Fitting a nanobody to a phage gene 61 protein

This site on the gene 61 protein of a Mycobacterium phage poses a mixed chemical problem. Its largely helical surface carries aromatic and aliphatic side chains among charged ones, so a binder must cover greasy patches without leaving buried charges unpaired.

Target sequence: MRRVLITGSRVWKDRTTVWDALADELHRSPYGLVVVHGGARGADDIADRWAWGMRQEGFNVTPELHRADWEWHGKKAGVLRNIEMVRAGADVCLAFPLGRSVGTRHCMREAQKAGIPVINFGDKP

Starting nanobody: QVQLQESGGGLVQAGGSLRLSCTTSGRTSSIIAISWFRQAPGEEREFVGAIRWFNGITDYADSVKGRFTISRDNAKNTFYLQMNSLKTEDTAVYYCAAKVLSFDNPGETYYYWGQGTQVTVSS

Predicted starting complex, target first:
């Protein structure tokens, strides 16, 4: 199954852009889609809602959640979660950064280092 | 927003055939199915059948199974309802509708509707 890594701003509000990008990936995948995300607000939540909606309508779409463990790892939790998601593997990374978006851009860099293509739908560096 | 435009309605004798068309335009990324409904005078709107947007799986109401077929022309975002072995009971206004995902209520869906096209089956 095609694995799509989502990373983006916690204040991303443009549902249309996220859903368009995911729909395009589903068109490319004859066997279905795994939507990999960190469970944050914003882009992650928008992607999660799309994945759940598609799944409830009988499409082969599976959300894969990688929560950061803030209690155990504190300030490093987001970075470690990003590394974990990239290590789990993906066929493409869809990125939705706004402004600095330090965590999002960190995930984009980790994906790029791992040879995962990154498509940036948000602010440029 | 998605827009839907039906065509192909008309008068046909019982036992005959008719093909309806539905062309979709606008934003289609939230569409999960194209559905056909019908409504006879004084009656509630009735599901006829649907085709899923991404995988083409069809579903039909029992009253039309084996007589009606839904298909898609992927090149033009046009959907067809082929109606065979028509009966006077099939007389209705036929609506094309786009089933779309609701963002605000996960798992909920709603419809965008076309204007409807009249199908009249005479004995």
């Amino acid at each position: 199954m095609r694995r799509v890594l989502i990373t983006g701003s916690r204040v991303w509000k443009d549902r249309t852009t996220v859903w368009d990008a995911l729909a395009d990936e589903l068109h490319r995948s004859p066997y279905g889609l795994v939507v990999v995300h960190g469970g944050a607000r914003g882009a992650d939540d928008i992607a999660d809602r799309w994945a759940w909606g598609m799944r409830q309508e009988g499409f082969n779409v599976t959300p894969e959640l990688h929560r950061a463990d803030w209690e155990w790892h504190g300030k490093k939790a987001g970075v470690l979660r990003n590394i974990e998601m990239v290590r789990a593997g993906a066929d493409v990374c869809l990125a939705f950064p706004l402004g600095r978006s330090v965590g999002t851009r960190h995930c984009m860099r980790e994906a790029q280092k791992a040879g995962i293509p990154v498509i940036n739908f948000g602010d440029k560096p | 927003q998605v827009q839907l435009q039906e065509s192909g309605g008309g008068l046909v004798q019982a036992g005959g055939s008719l093909r309806l068309s539905c062309t979709t335009s606008g934003r289609t990324s939230s569409i999960i199915a194209i559905s056909w409904f019908r409504q006879a005078p004084g009656e509630e709107r009735e599901f006829v059948g649907a085709i899923r947007w991404f995988n083409g799986i069809t579903d039909y109401a029992d009253s039309v199974k084996g007589r009606f077929t839904i298909s898609r022309d992927n090149a033009k975002n046009t959907f067809y309802l082929q109606m065979n072995s028509l009966k006077t009971e099939d007389t209705a206004v036929y609506y094309c509708a786009a089933k779309v995902l609701s963002f605000d209520n996960p798992g909920e869906t709603y419809y965008y509707w076309g204007q409807g096209t009249q199908v009249t089956v005479s004995s």

All structures and changes in binding here are predictions, not measurements. Numbering is sequential along each chain and follows no antibody scheme.

At the start, the binder's I32 in CDR1 and F54 in CDR2 share target M54 and F59, while L101 and F103 in CDR3 lie against target W19. Binder R27, K99 and D104 form salt bridges with target D20, E57 and R15, respectively. Each mutant is made from the running best and compared with it.

When you put R52Y into the binder, predicted affinity falls. The arginine donates a hydrogen bond to the backbone of target E57, which a rigid ring may be unable to reproduce. The mutant cannot be placed reliably on the target, so its contacts are unknown.

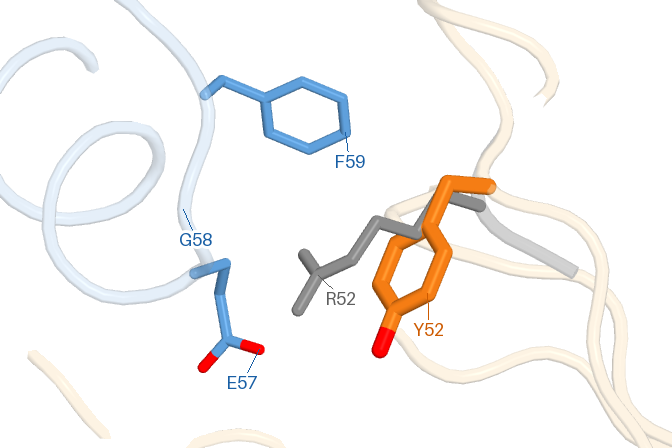
R52Y near target E57, G58 and F59, with the old side chain gray, the new one orange and target residues blue. Each close-up shows one of several predicted models, with close polar atoms joined by dashes; the text counts only contacts that most of the models share.

The I32V variant is predicted to bind far more tightly than the running best. Valine touches the same target M54, E57 and F59, while binder S29 gains a backbone hydrogen bond to target W50 and binder N55 meets target F59. Removing one carbon may let the loops settle more comfortably. This swap is carried forward.

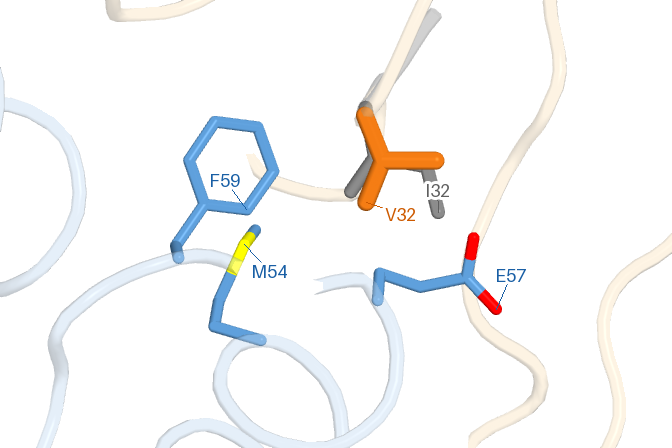
I32V beside target M54, E57 and F59.

Modelling of V32I+F54Y against the target places it far below the running best. The contacts gained with valine disappear, and Y54 lacks phenylalanine's contact with target A23. Restoring isoleucine could explain the loss by itself, so the cost of the added hydroxyl is uncertain.

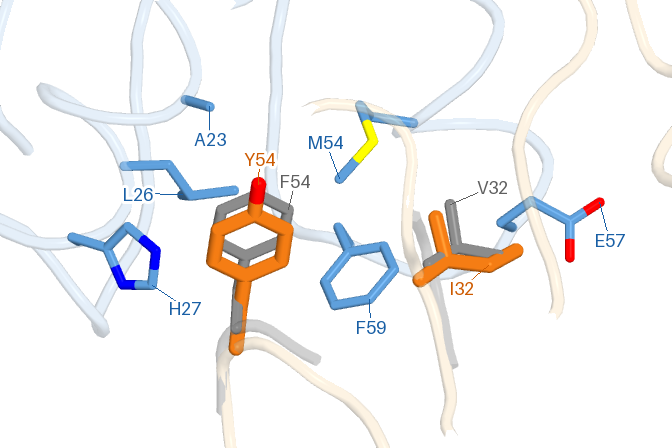
V32I+F54Y among target A23, L26, H27, M54, E57 and F59.

With I31V+N105D in the binder, predicted affinity roughly holds, and the running best stays. Either residue at binder position 31 only grazes target M54, and position 105 has no lasting partner. Binder S29 loses its bond to target W50, suggesting that this bond matters little.

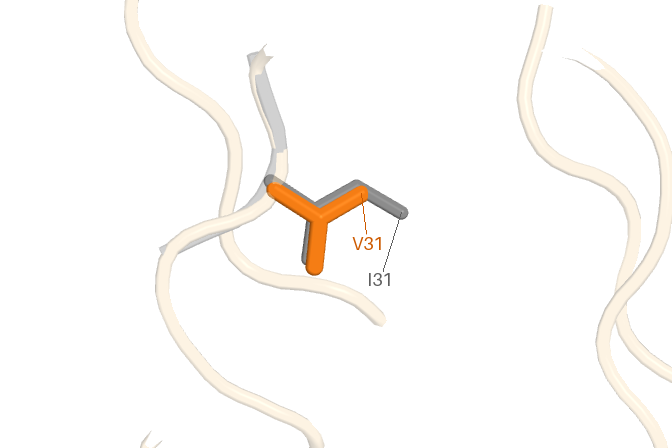
I31V, with no target residue near enough to draw.

The F103P variant is expected to bind far less tightly. Phenylalanine rests against target R15, W19, I46 and R49 and makes a backbone hydrogen bond to R49, whereas proline reaches only R15. Its small ring and constrained backbone probably leave this patch poorly covered.

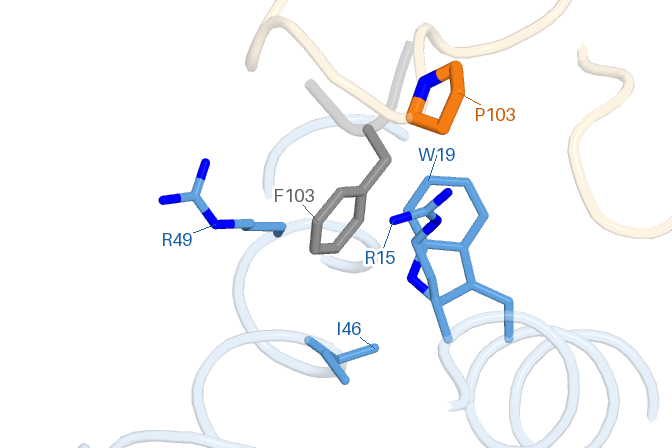
F103P beside target R15, W19, I46 and R49.

The calculation places S30W below the running best. Tryptophan keeps serine's contact with target W19 and adds T16, but neighboring binder S29 loses target W19 and W50. The bulk may displace the loop, costing more than the new contact returns.

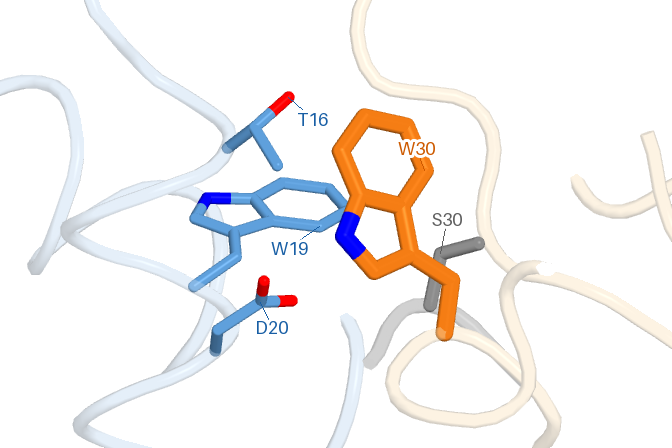
S30W near target T16, W19 and D20.

When you introduce F103E+T109R, predicted affinity falls sharply. R109 turns threonine's simple contact with target E57 into a salt bridge and hydrogen-bonds to target Q56. Of the aromatic ring's partners, however, E103 retains only target W19. The new polar bonds apparently cannot pay for putting a carboxylate on a partly greasy patch.

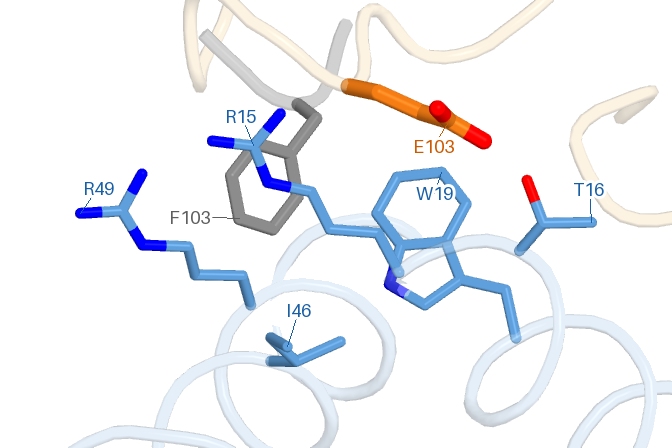
F103E with target R15, T16, W19, I46 and R49.

The complex with R27H+L101Q is predicted to be far weaker than that of the running best. Beforehand, R27 touches target T16 and L101 covers target W19, G53 and M54; afterward, no dependable arrangement emerges. A polar amide plausibly suits leucine's nonpolar surroundings badly, though neither swap is tested alone.

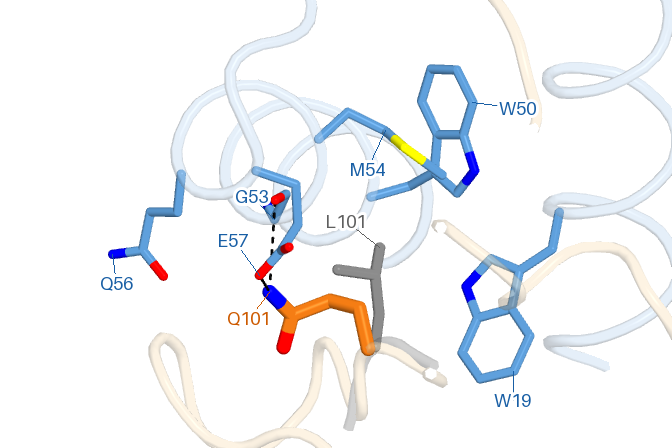
L101Q among target W19, W50, G53 and M54.

Modelling puts R52K+F54I far below the running best. Lysine keeps arginine's bond to the target E57 backbone and its contact with F59, but loses G58. Isoleucine retains target L26 and F59 while giving up A23, H27 and M54, which suggests that a short branched chain cannot span what the ring covers.

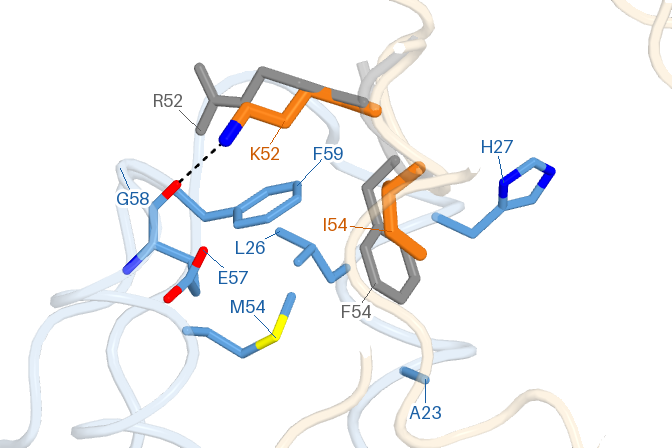
R52K+F54I with target A23, L26, H27, M54, E57, G58 and F59.

Put V32I+F103E into the binder, and computed affinity drops steeply. The mutant has no trustworthy structure to inspect. It undoes the helpful valine beside target M54 and removes the ring beside target W19, so both swaps may contribute.

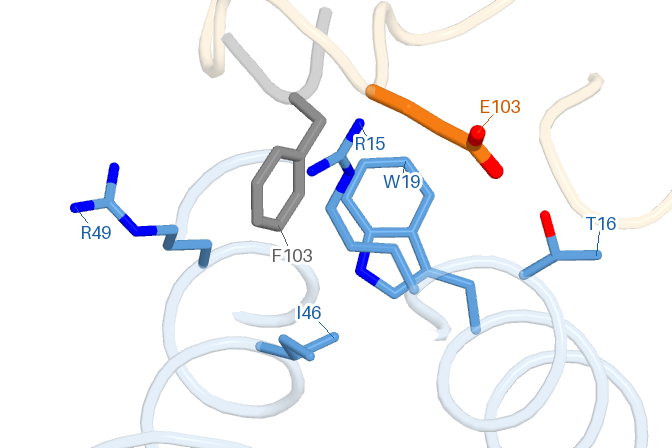
F103E near target R15, W19, I46 and R49.

The R52F+G107L variant is modelled as binding far less tightly. F52 still touches target F59 but cannot donate arginine's hydrogen bonds to the E57 and G58 backbone. L107 gains packing and a backbone bond at target Q56, which glycine only brushes. Meanwhile binder F103 trades its contact with target I46 and its bond to R49 for new interactions with T16 and R15, so a disturbed CDR3 may share the blame.

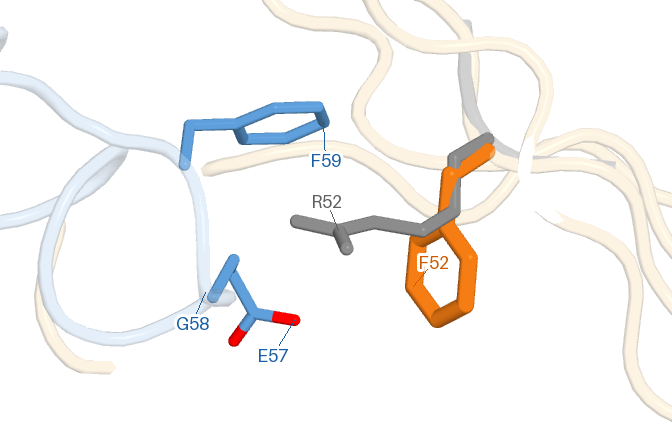
R52F beside target E57, G58 and F59.

The prediction for R52A+N55Y places it below the running best. A52 keeps contact with target F59 but loses the backbone bonds, while Y55 adds target P30 to asparagine's contact with F59. Extra packing seems not to make up for the missing hydrogen bond donor.

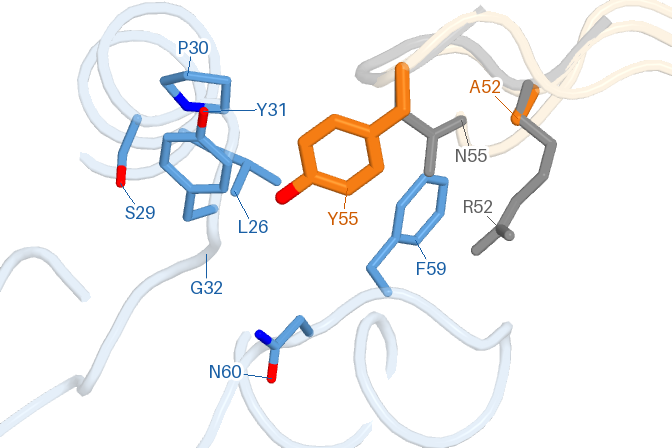
R52A+N55Y near target L26, S29, P30 and F59.

When you make N55G+D104G, predicted affinity slips slightly. G55 loses target F59, and G104 exchanges the salt bridge with target R15 for a backbone bond to R49. New contacts elsewhere, including a backbone bond from binder F103 to target R15, may cushion the loss.

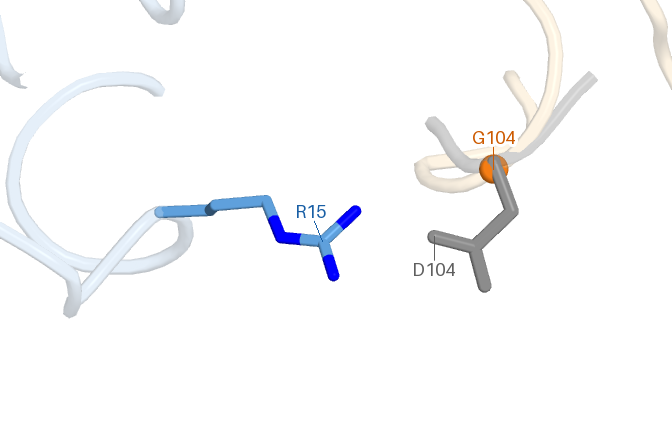
D104G beside target R15.

The N55Y+G107S variant is predicted to bind less tightly. Y55 keeps target F59, adds P30 and bonds to the backbone of the target's S29, while binder position 107 still only skims target Q56. Elsewhere, binder R52 loses its bond to target E57 and binder D104 its salt bridge with target R15, possibly outweighing those gains.

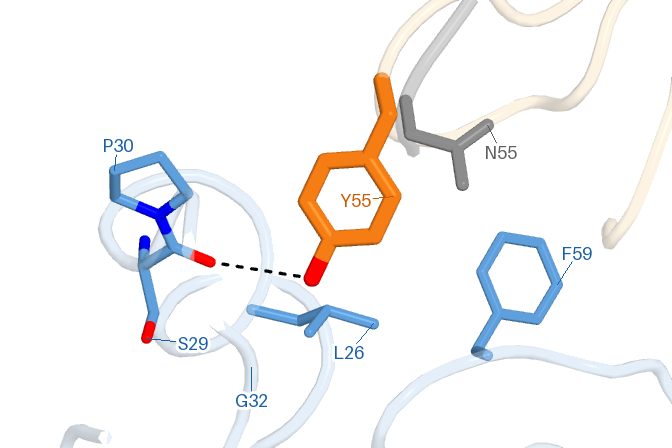
N55Y with target S29, P30 and F59.

Modelling places F103W about level with the running best, and it is not kept. Tryptophan preserves the contacts with target R15, W19, I46 and R49, including the backbone bond. The patch appears to accept a larger ring without rewarding it.

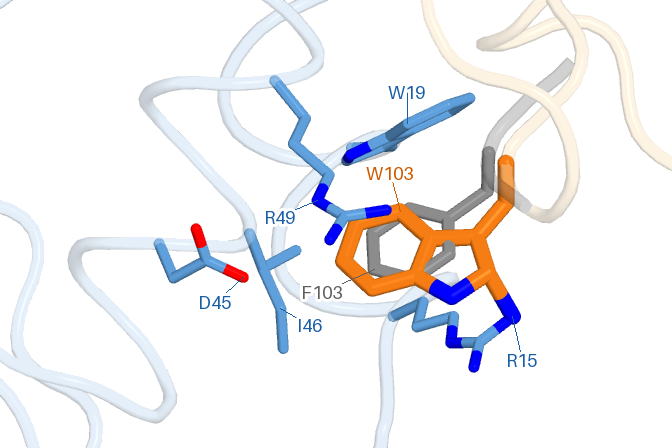
F103W among target R15, W19, D45, I46 and R49.

When you put P106Q into the binder, predicted affinity falls a long way. Proline hardly meets target R49, whereas glutamine lies against it, so direct contact does not explain the result. Proline may hold CDR3 in a useful shape; contacts lost at binder S29 and N55 hint at a wider shift.

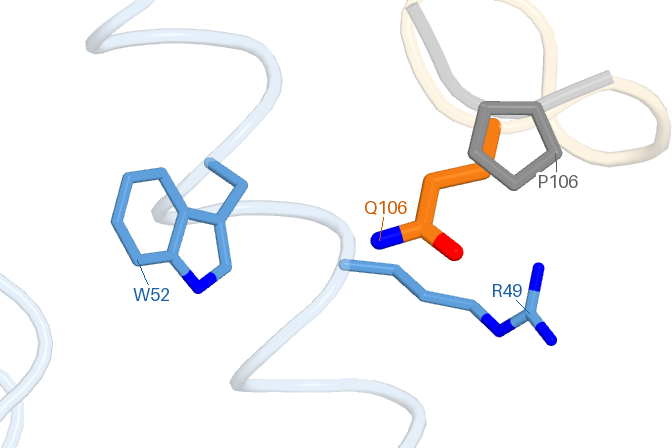
P106Q near target R49 and W52.

The R52K+F103Y variant is predicted to bind slightly more tightly and becomes the running best. K52 loses target G58 but keeps the E57 backbone bond and F59 contact, and Y103 preserves all of phenylalanine's interactions. Neither swap can be credited alone. Lysine's acceptability here does suggest that F54I drove the earlier loss with R52K+F54I.

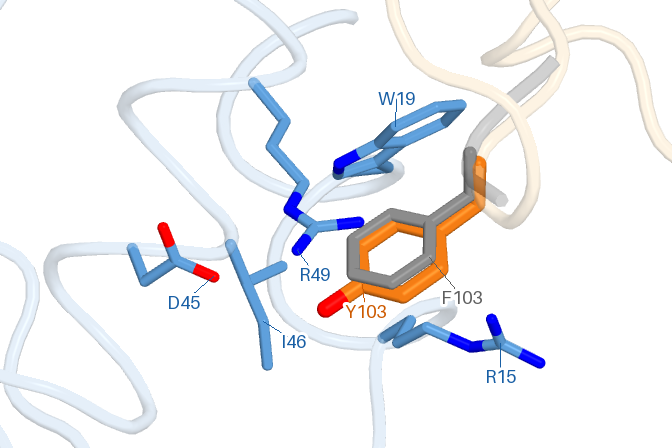
F103Y among target R15, W19, D45, I46 and R49.

The calculation places S30G+I31V slightly above the running best, and both swaps are kept. Glycine has less contact with target W19 than serine, and binder position 31 remains at the fringe of target M54. These contacts do not explain the gain, although glycine might relax the loop.

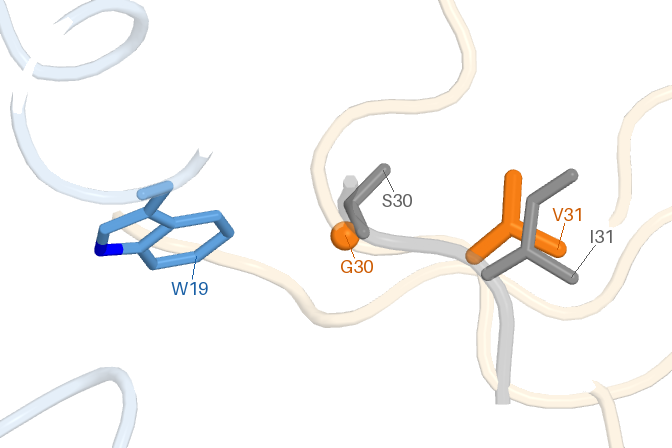
S30G+I31V near target W19.

The best design overall carries S30G+I31V+I32V+R52K+F103Y. Its interface is modelled with confidence, and its predicted binding is far better than that of the starting nanobody.

Final sequence: QVQLQESGGGLVQAGGSLRLSCTTSGRTSGVVAISWFRQAPGEEREFVGAIKWFNGITDYADSVKGRFTISRDNAKNTFYLQMNSLKTEDTAVYYCAAKVLSYDNPGETYYYWGQGTQVTVSS

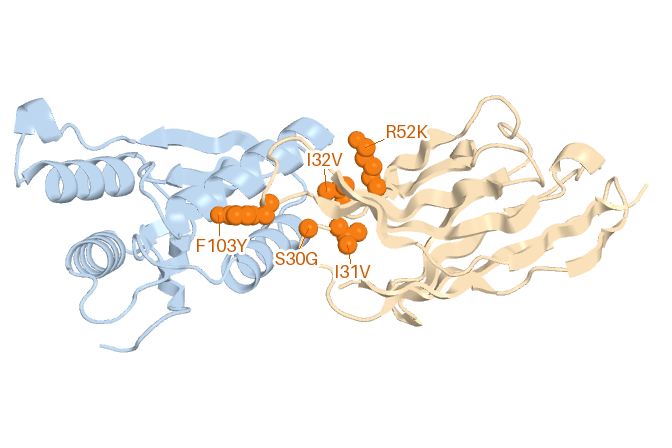
The final complex, with the target pale blue, the binder pale orange and side chains that differ from the start as orange spheres.

The predictions favor a binder with two aromatic anchors: phenylalanine at 54, spanning target A23, L26, H27, M54 and F59, and phenylalanine, tyrosine or tryptophan at 103, against target R15, W19, I46 and R49. Between them, valine in place of isoleucine at binder position 32 gives the clearest gain, and leucine at 101 appears worth keeping. Position 52 seems to want a long hydrogen bond donor, arginine or lysine, for the target E57 backbone. Binder K99 and D104 retain their salt bridges with target E57 and R15, though K99 is never varied.

In the binder's supporting positions, the predictions favor a small residue at 30 and proline at 106. They disfavor designs that remove either anchor ring, make 101 polar or take the donor from 52, and extra contacts at the edge of the site do not rescue such losses where they appear together.